Engineer: The target is an RNA polymerase sigma-70 region 2 domain-containing protein from Gemmataceae: MSASSFSQSDVARLLMQYRGALYAYIHSCVRNHADAEDIFQDVSVAVVESISKLKTEEGFFPWAREIAFRRVLVHRRTAKKEKAMNPHVIASLAEAVERVDNKQPISQRRKMLLECMESLPDKSRSLIARRYDGSGDSISAIARDSEQGVPAIYAKLHRIRAILRDCISHRLSKEAAE

The starting minibinder is: MKFEKIEKLLQDAIKDYEYDVSELEKENEENGGSTEEEIEEEIEYIESLDILLFLVQVEKLLQ

Co-folded model of the target and the binder:
């Protein structure tokens, strides 16, 4: 028998690294927050149980996203939806995320993102980290802890993401010019 | 490119839901906070879409 290439601590790290993106994908597909949390939980269990099927670290997100896609489809068949996304849109989103992962090594994108995050003011870096690190706090939890409204927290996160996107764009432009 | 199409779909969806939030906020002010939970739920959903939009925009830059 071949030994697993990934330990339980590797699985935990990868799942935490991609928690924000994986949850966002699930939530975009199912709308209801509680259902999205349930699906994310099921996906997390399946990822841990199936880690021996993972070949490379770079393949983690597309593999985990495929598990999530299947669970989303099951949910849509069994649930009555009033504002659920059109199934064709869901399929398009899944396909787009898969193509995104196939074009560049995730480690290169992560490195540049991490560098840009280091340049953020401390408060901004702490806020964005709470959404994407191991805690994975909801906006509601962040709002309660900071005594701010949910809309205010969203606005701050949106602005921070714009700053990060601009930072990445500028770094890419400088690399091309050099 | 497929990224531009997905980006547009996400942007349009976010815009539509932000409009829904603005309508719920008006209702909330008129009715003494009656729609506060709905507003928070909608914003959680918009945030999830905005995270996905960010990922698409980053990958578009890297293409």
């Amino acid at each position: 028998m071949s030994a697993s290439s990934f330990s339980q601590s590797d699985v935990a790290r990868l799942l935490m690294q991609y928690r924000g993106a994986l949850y966002a994908y699930i939530h975009s597909c199912v709308r209801n927050h509680a259902d999205a949390e349930d699906i994310f939980q099921d996906v997390s269990v399946a990822v841990v149980e199936s880690i021996s099927k993972l070949k490379t670290e770079e393949g983690f997100f597309p593999w985990a996203r495929e598990i999530a896609f299947r669970r989303v489809l099951v949910h849509r068949r069994t649930a009555k939806k009033e504002k659920a996304m059109n199934p064709h849109v869901i399929a398009s989103l899944a396909e787009a995320v898969e193509r995104v992962d196939n074009k560049q090594p995730i480690s290169q994108r992560r490195k540049m993102l991490l560098e840009c995050m280091e340049s953020l003011p401390d408060k901004s870096r702490s806020l964005i980290a709470r959404r994407y690190d191991g805690s994975g706090d909801s906006i509601s939890a962040i709002a309660r802890d900071s005594e701010q409204g949910v809309p205010a927290i969203y606005a701050k996160l949106h602005r921070i993401r714009a700053i990060l996107r601009d930072c990445i764009s500028h770094r890419l432009s400088k690399e091309a010019a050099e | 490119m497929k990224f531009e199409k997905i980006e547009k779909l996400l942007q349009d969806a976010i815009k539509d839901y932000e409009y829904d939030v603005s309508e719920l906020e008006k209702e909330n002010e008129e009715n003494g906070g009656s729609t506060e939970e709905e507003i928070e739920e909608e914003i959680e959903y918009i945030e999830s879409l905005d995270i996905l939009l960010f990922l698409v925009q980053v990958e578009k830059l890297l293409q």

Where do they meet?

Analyst: The structures are modelled, so every binding effect here is a prediction, not a measurement. The binder's second helix runs past target Ala24, His27 and Ser28, a basic patch with Arg131 and Arg161 beside Tyr154, and on to Ile168 and Leu172. Its first helix meets the target's stretch from Lys83 to Lys103. The baseline always means the best design so far.

Engineer: What verdict would you give p.Glu47Arg in the binder?

Analyst: Strongly unfavourable; predicted binding drops far below the start. Binder Glu47 forms salt bridges with target Arg131 and Arg161 and rests against Ile139, Tyr154 and Leu157. With arginine, the binder cannot be placed reliably, probably because a positive charge now faces two others. Glu47 stays.

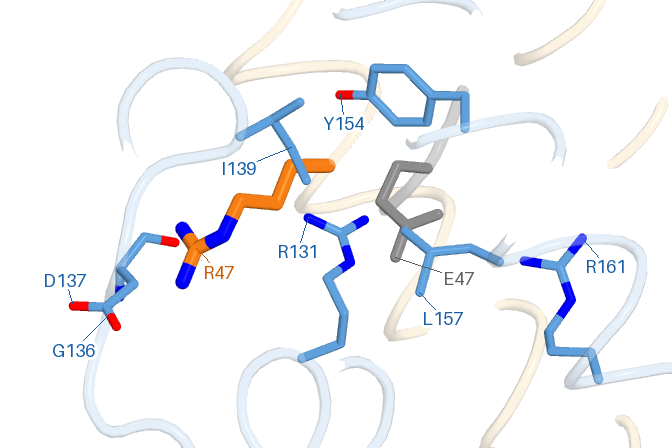
The p.Glu47Arg site, with the old side chain gray, the new one orange, and target residues including Arg131, Tyr154 and Arg161 blue. These views use one predicted model apiece and draw its polar contacts as dashes; only those that persist from model to model count as bonds in the text.

Engineer: Where does p.Leu62Tyr land relative to the baseline?

Analyst: Above it, by prediction. Like leucine, the tyrosine touches target Arg109 and Leu172 and hydrogen-bonds through its backbone to Gln104, but it also packs against Gln104 and Ile168. Binder Phe3 gains contact with target Ala96, and binder Leu61 with target Ile168. The ring probably fills this site better, and Tyr62 is carried forward.

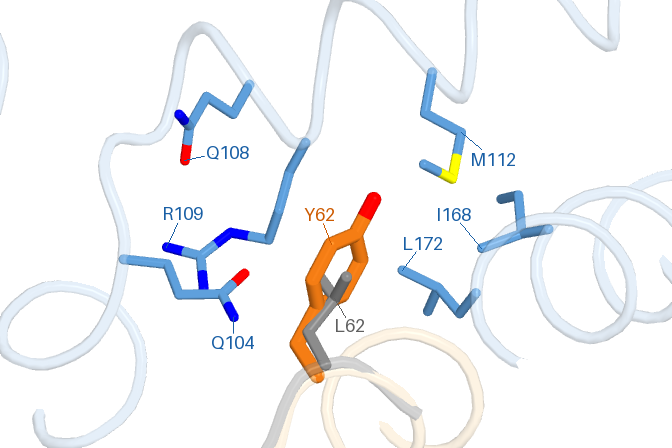
The p.Leu62Tyr substitution among target Gln104, Arg109, Ile168 and Leu172.

Engineer: How does p.Leu9Ile stack up against the baseline?

Analyst: Roughly level in predicted binding. Both isomers lie against target Val89 from the first helix, so moving the branch point seems to matter little. The baseline keeps Leu9.

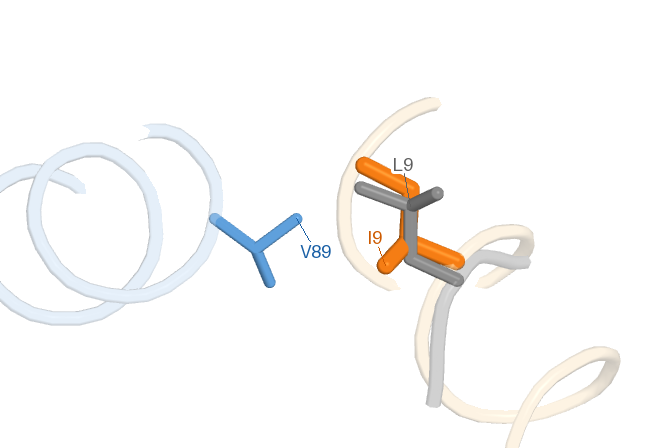
The p.Leu9Ile substitution beside target Val89.

Engineer: True or false: combining p.Leu9Ile, p.Glu47Asp and p.Asp50Gln strengthens binding.

Analyst: False; computed binding is essentially unchanged. Binder Asp47 keeps both salt bridges but no longer reaches target Leu157. Binder Gln50 gives up aspartate's bridge to target Arg161 and hydrogen bond to His158, bonding to Tyr154 instead. Binder residue 9 shifts from target Val89 to Ser92, while binder Glu44 trades hydrogen bonds to target Ser140 for a bridge to Arg131. Gains and losses may cancel. None of these substitutions is adopted.

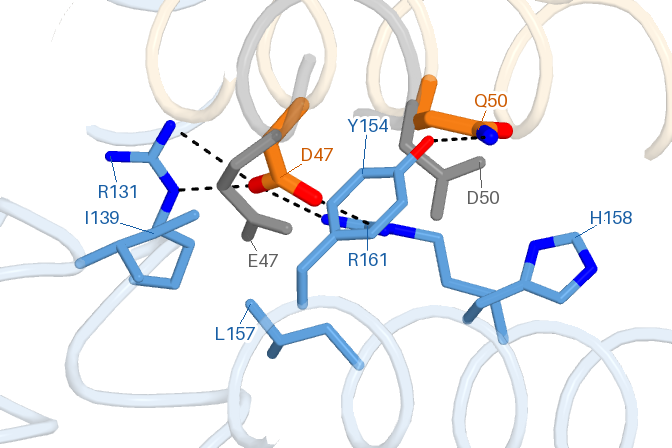
The p.Glu47Asp and p.Asp50Gln substitutions with target Arg131, Tyr154, His158 and Arg161.

Engineer: What is your verdict on p.Glu47Asp alone?

Analyst: Unfavourable; predicted binding goes down. The binder takes a different pose, in which Asp47 has no lasting target contact to replace glutamate's salt bridges. Shorter reach may contribute, but aspartate makes those bridges in the previous trial, so its effect seems to depend on the surrounding sequence. The baseline stands.

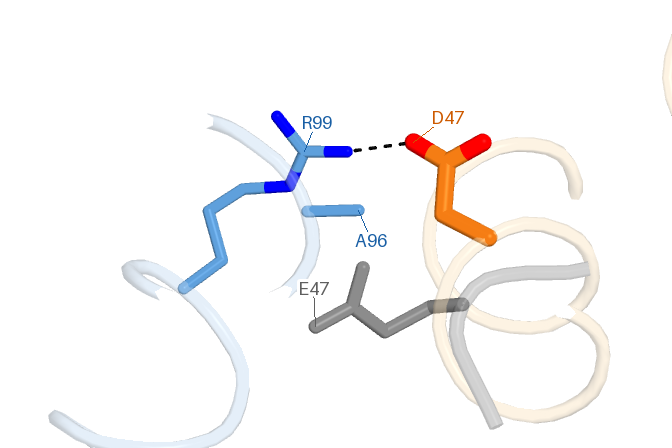
The p.Glu47Asp substitution, with the old binder laid onto the new pose and target Ala96 and Arg99 drawn.

Engineer: Where does a variant with p.Glu47Asp, p.Leu55Trp and p.Glu59Ser land?

Analyst: Above the baseline in the predictions. Binder Asp47 bridges target Arg131 and Arg161 here, and binder Glu44 again swaps target Ser140 for Arg131. Where binder Leu55 touches target Ala21, the larger tryptophan lies against Arg109 and Leu113. Binder Ser59 replaces a salt bridge to target Arg109 with a hydrogen bond and loses contact with Val100. The tryptophan's packing may help, but its share cannot be separated out. All three enter the baseline.

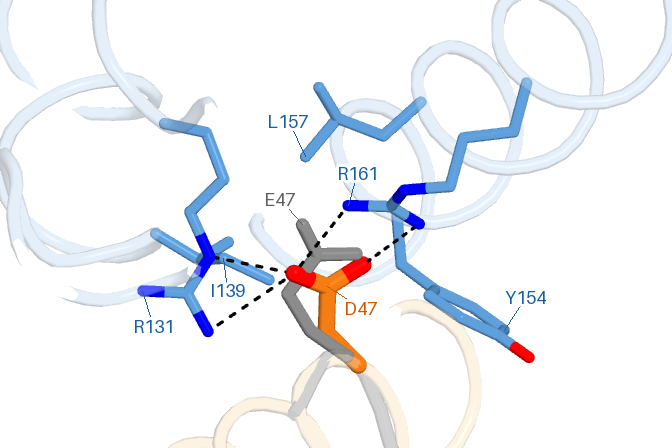
The p.Glu47Asp substitution amid target Arg131, Ile139, Tyr154 and Arg161.

Engineer: How does p.Leu49Phe with p.Asp50Asn compare with that baseline?

Analyst: Behind it on modelled binding. Binder Phe49 keeps leucine's contact with target Ser28 and adds Met85 and Leu93. Neutral binder Asn50, however, loses the bridge to target Arg161 and the hydrogen bond to His158, bonding to Tyr154 instead. The lost charge pair may outweigh the added packing, though either substitution could be responsible. Both are dropped.

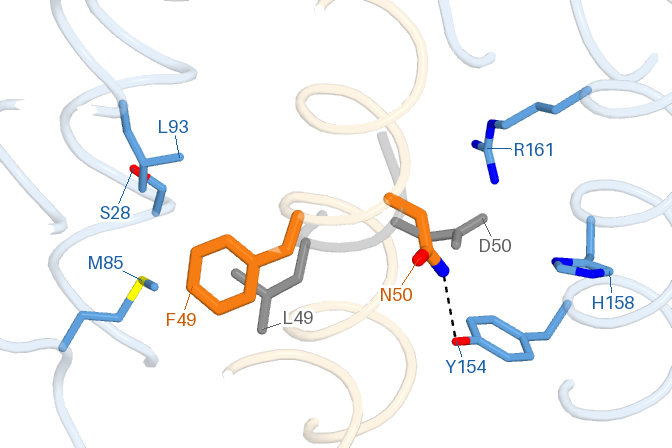
The p.Leu49Phe and p.Asp50Asn substitutions with target Ser28, Met85, Leu93, Tyr154, His158 and Arg161.

Engineer: True or false: p.Tyr17Ser plus p.Trp55Glu strengthens binding.

Analyst: True, predicted binding improves. Binder Glu55 leaves the tryptophan's partners, target Arg109 and Leu113, to form a salt bridge with Arg65, hydrogen-bond to Tyr25 and pack against Tyr25 and Val97. Binder Ser17 loses tyrosine's hydrogen bonds to the backbone of target Lys83 and Ala84 and only grazes Arg31, while binder Asp16 picks up a bridge to target Lys83. The new charge pairs plausibly repay the lost aromatic contacts, though neither substitution is tested alone. Both are kept.

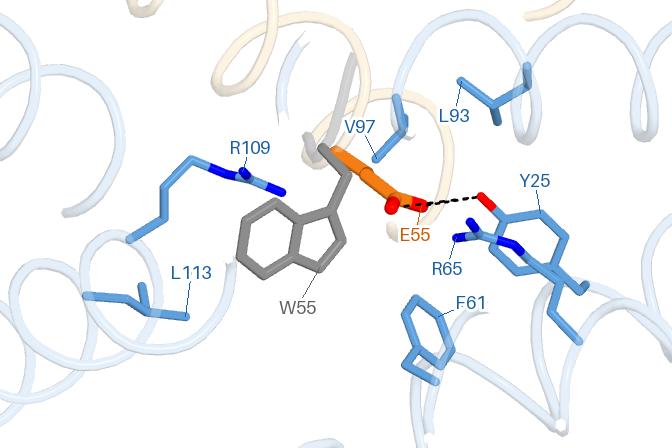
The p.Trp55Glu substitution with target Tyr25, Arg65, Val97, Arg109 and Leu113.

Engineer: What verdict would you give p.Glu40Ala with p.Ile46Arg?

Analyst: Neutral; computed binding is flat. Binder residue 40 still touches target Val150, and binder residue 46 still lies on target Tyr154, perhaps because arginine's hydrocarbon stem can stand in for isoleucine. Binder Glu44 and Asp50 lose some packing without evident net cost. The baseline is unchanged.

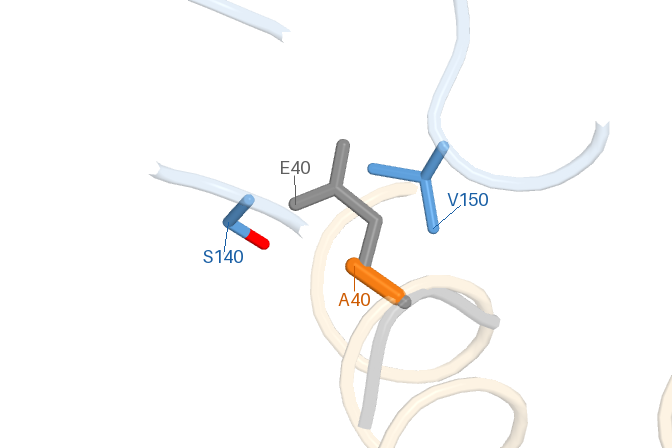
The p.Glu40Ala substitution near target Ser140 and Val150.

Engineer: Where does p.Tyr62Phe land?

Analyst: On par with the baseline, as modelled. Phenylalanine retains the contacts with target Gln104, Arg109, Ile168 and Leu172 and adds Met112. That suggests the ring does the work and the hydroxyl is dispensable. Tyr62 remains.

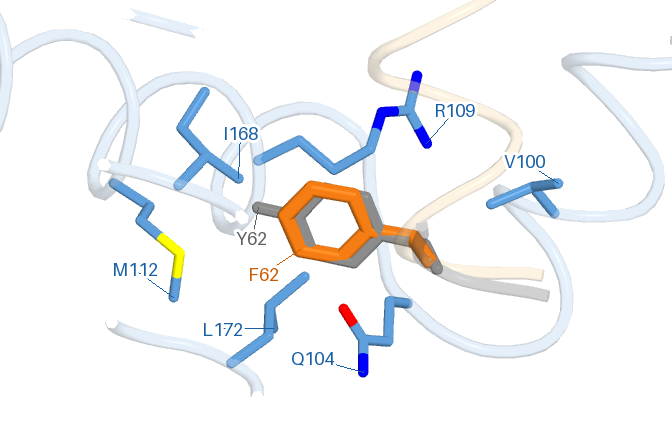
The p.Tyr62Phe substitution among target Gln104, Arg109, Met112, Ile168 and Leu172.

Engineer: How does p.Leu10Ile stack up?

Analyst: Roughly level with the baseline in predicted binding. Either side chain offers a hydrophobic surface to target Met85. Binder Leu49 loses touch with that methionine, and binder Glu55 with target Val97, apparently at little cost. The binder keeps Leu10.

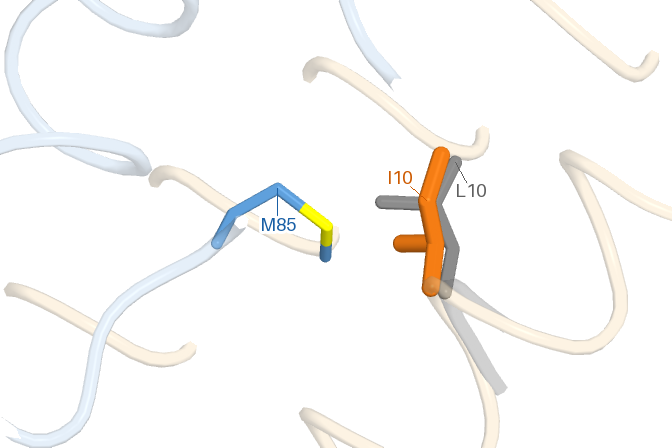
The p.Leu10Ile substitution beside target Met85.

Engineer: True or false: p.Asp47Tyr strengthens binding.

Analyst: False; binding is predicted to get far weaker. The tyrosine hydrogen-bonds to target Arg131 and packs widely, including against Ile139, Tyr154 and Leu157, but aspartate's bridges to Arg131 and Arg161 are gone. Binder Glu44 loses its own bridge to target Arg131 too. Extra packing seems unable to replace negative charge in this basic pocket, and Asp47 stays.

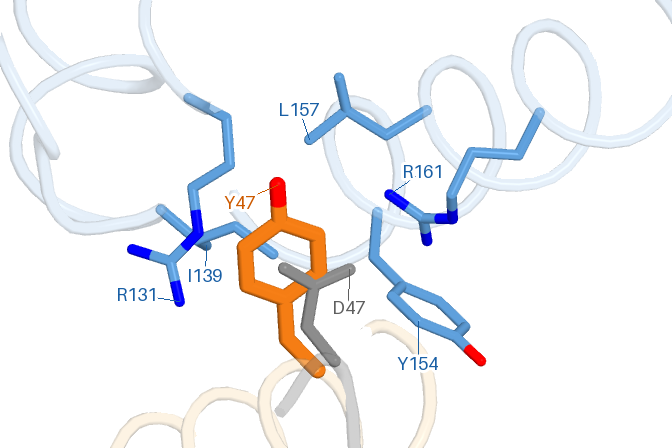
The p.Asp47Tyr substitution amid target Arg131, Ile139, Tyr154, Leu157 and Arg161.

Engineer: What is the verdict on p.Asp47Thr with p.Tyr62Ala?

Analyst: Very unfavourable; modelled binding falls steeply. Binder Thr47 makes no salt bridges and merely brushes target Arg131, Ile139 and Tyr154. Binder Ala62, lacking the ring, only skims target Gln104 and Leu172, and binder Leu61 loses target Ile168. Two anchors appear to be weakened at once, so the cost cannot be divided between them. Neither substitution is kept.

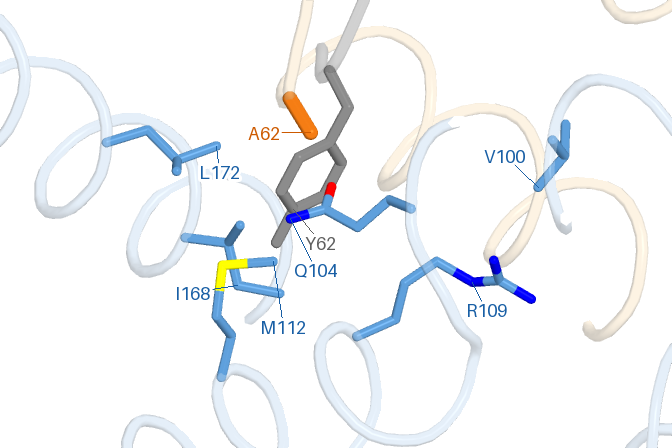
The p.Tyr62Ala substitution with target Gln104, Arg109, Ile168 and Leu172.

Engineer: Where does p.Phe3Ala with p.Glu42Arg land relative to the baseline?

Analyst: Below it, by prediction. Binder Phe3 covers target Leu93, Ala96, Val97 and Val100, whereas alanine holds no consistent contact. Binder Arg42 turns a salt bridge with target Arg31 into a close meeting of like charges. Binder Asp16 and Asp20 also lose their bridges to target Lys83. Lost packing and repulsion could both contribute, and the baseline holds.

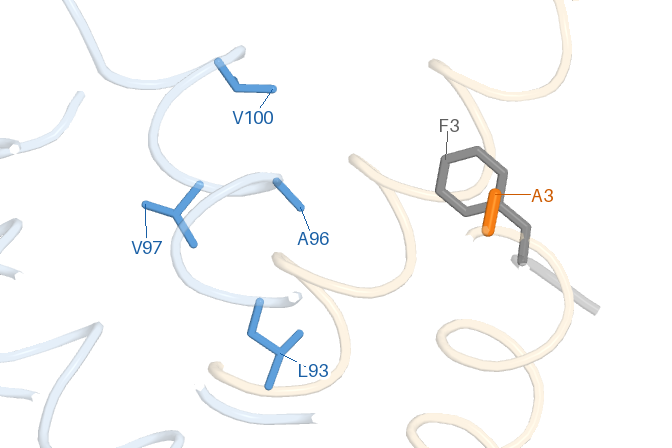
The p.Phe3Ala substitution facing target Leu93, Ala96, Val97 and Val100.

Engineer: How do p.Phe3Leu, p.Phe54Asp and p.Glu55Tyr together stack up?

Analyst: Far behind the baseline on computed binding. Binder Leu3 scarcely reaches target Ala96 and Val100. Binder Asp54 gains a bridge to target Arg165 but gives up phenylalanine's packing against Leu113 and Leu164. Binder Tyr55 keeps target Val97 while losing Tyr25 and Arg65. A new salt bridge apparently cannot cover these combined losses, so all three are discarded.

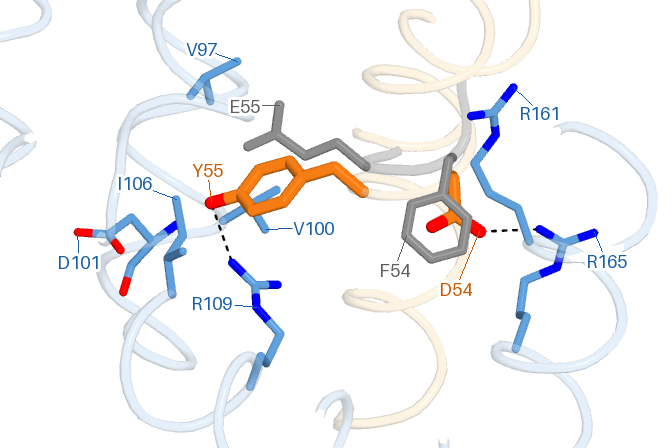
The p.Phe54Asp and p.Glu55Tyr substitutions with target Val97, Arg161 and Arg165.

Engineer: True or false: p.Asp47Lys with p.Asp50Gln strengthens binding.

Analyst: False; expected binding is much weaker. Binder Lys47 hydrogen-bonds to the backbone of target Asp137, but loses both salt bridges and puts a positive charge beside Arg131. Binder Gln50 again exchanges target Arg161 and His158 for a hydrogen bond to Tyr154, and binder Ile43 slips off target Pro151 and Tyr154. Since Gln50 also appears in a neutral combination, the charge reversal is the likelier cause, echoing p.Glu47Arg. Neither is adopted.

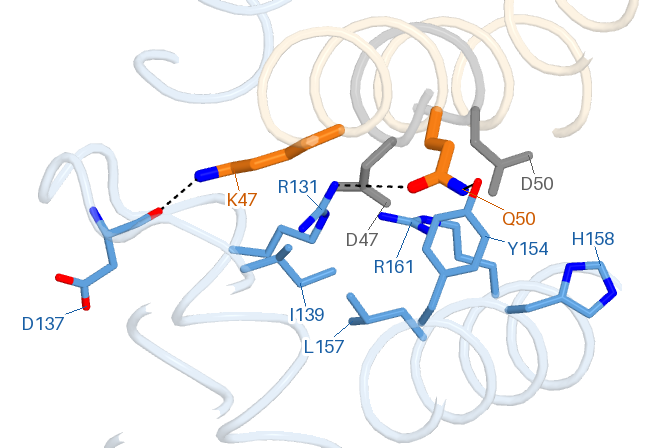
The p.Asp47Lys and p.Asp50Gln substitutions with target Arg131, Asp137, Tyr154, His158 and Arg161.

Engineer: Which design comes out best overall?

Analyst: The one carrying p.Tyr17Ser, p.Glu47Asp, p.Leu55Glu, p.Glu59Ser and p.Leu62Tyr relative to the start. Its predicted binding is far better than the start's, and its interface is modelled with confidence. Its sequence is: MKFEKIEKLLQDAIKDSEYDVSELEKENEENGGSTEEEIEEEIEYIDSLDILLFEVQVSKLYQ

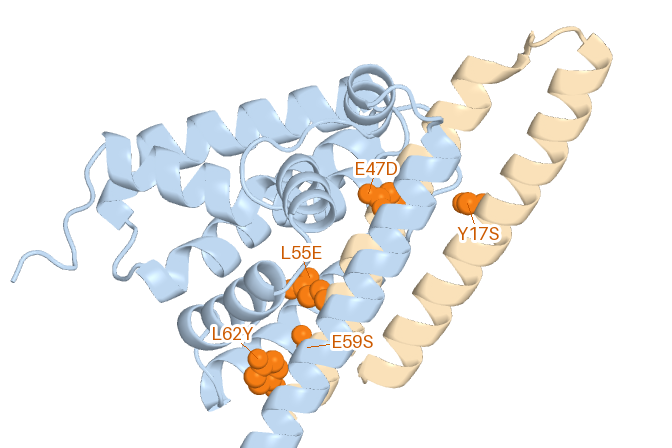
The whole final complex, with the target pale blue, the binder pale orange and side chains that differ from the start as orange spheres.

Engineer: So what does this target want from a binder?

Analyst: The predictions favour an acidic second helix with well-placed aromatic rings. The clearest preference is for a carboxylate at binder position 47, facing target Arg131 and Arg161. Glutamate serves, while aspartate does so only alongside other substitutions. At binder position 62 they favour tyrosine or phenylalanine against target Ile168 and Leu172.

Evidence from combined substitutions is less certain. It supports binder Asp50 by target Arg161 and His158, binder Glu55 by target Arg65 and Tyr25, and binder Glu42 by target Arg31. It also supports keeping binder Phe3 and Phe54 on their hydrophobic patches. Binder positions 9 and 10 accept leucine or isoleucine, and 40 and 46 tolerate the pair tried.

Above all, the predictions argue against a positive or uncharged residue at binder position 47, and more tentatively against removing the rings at 3, 54 and 62. Added contacts seem to offer little when they come at the price of these charge pairs and rings.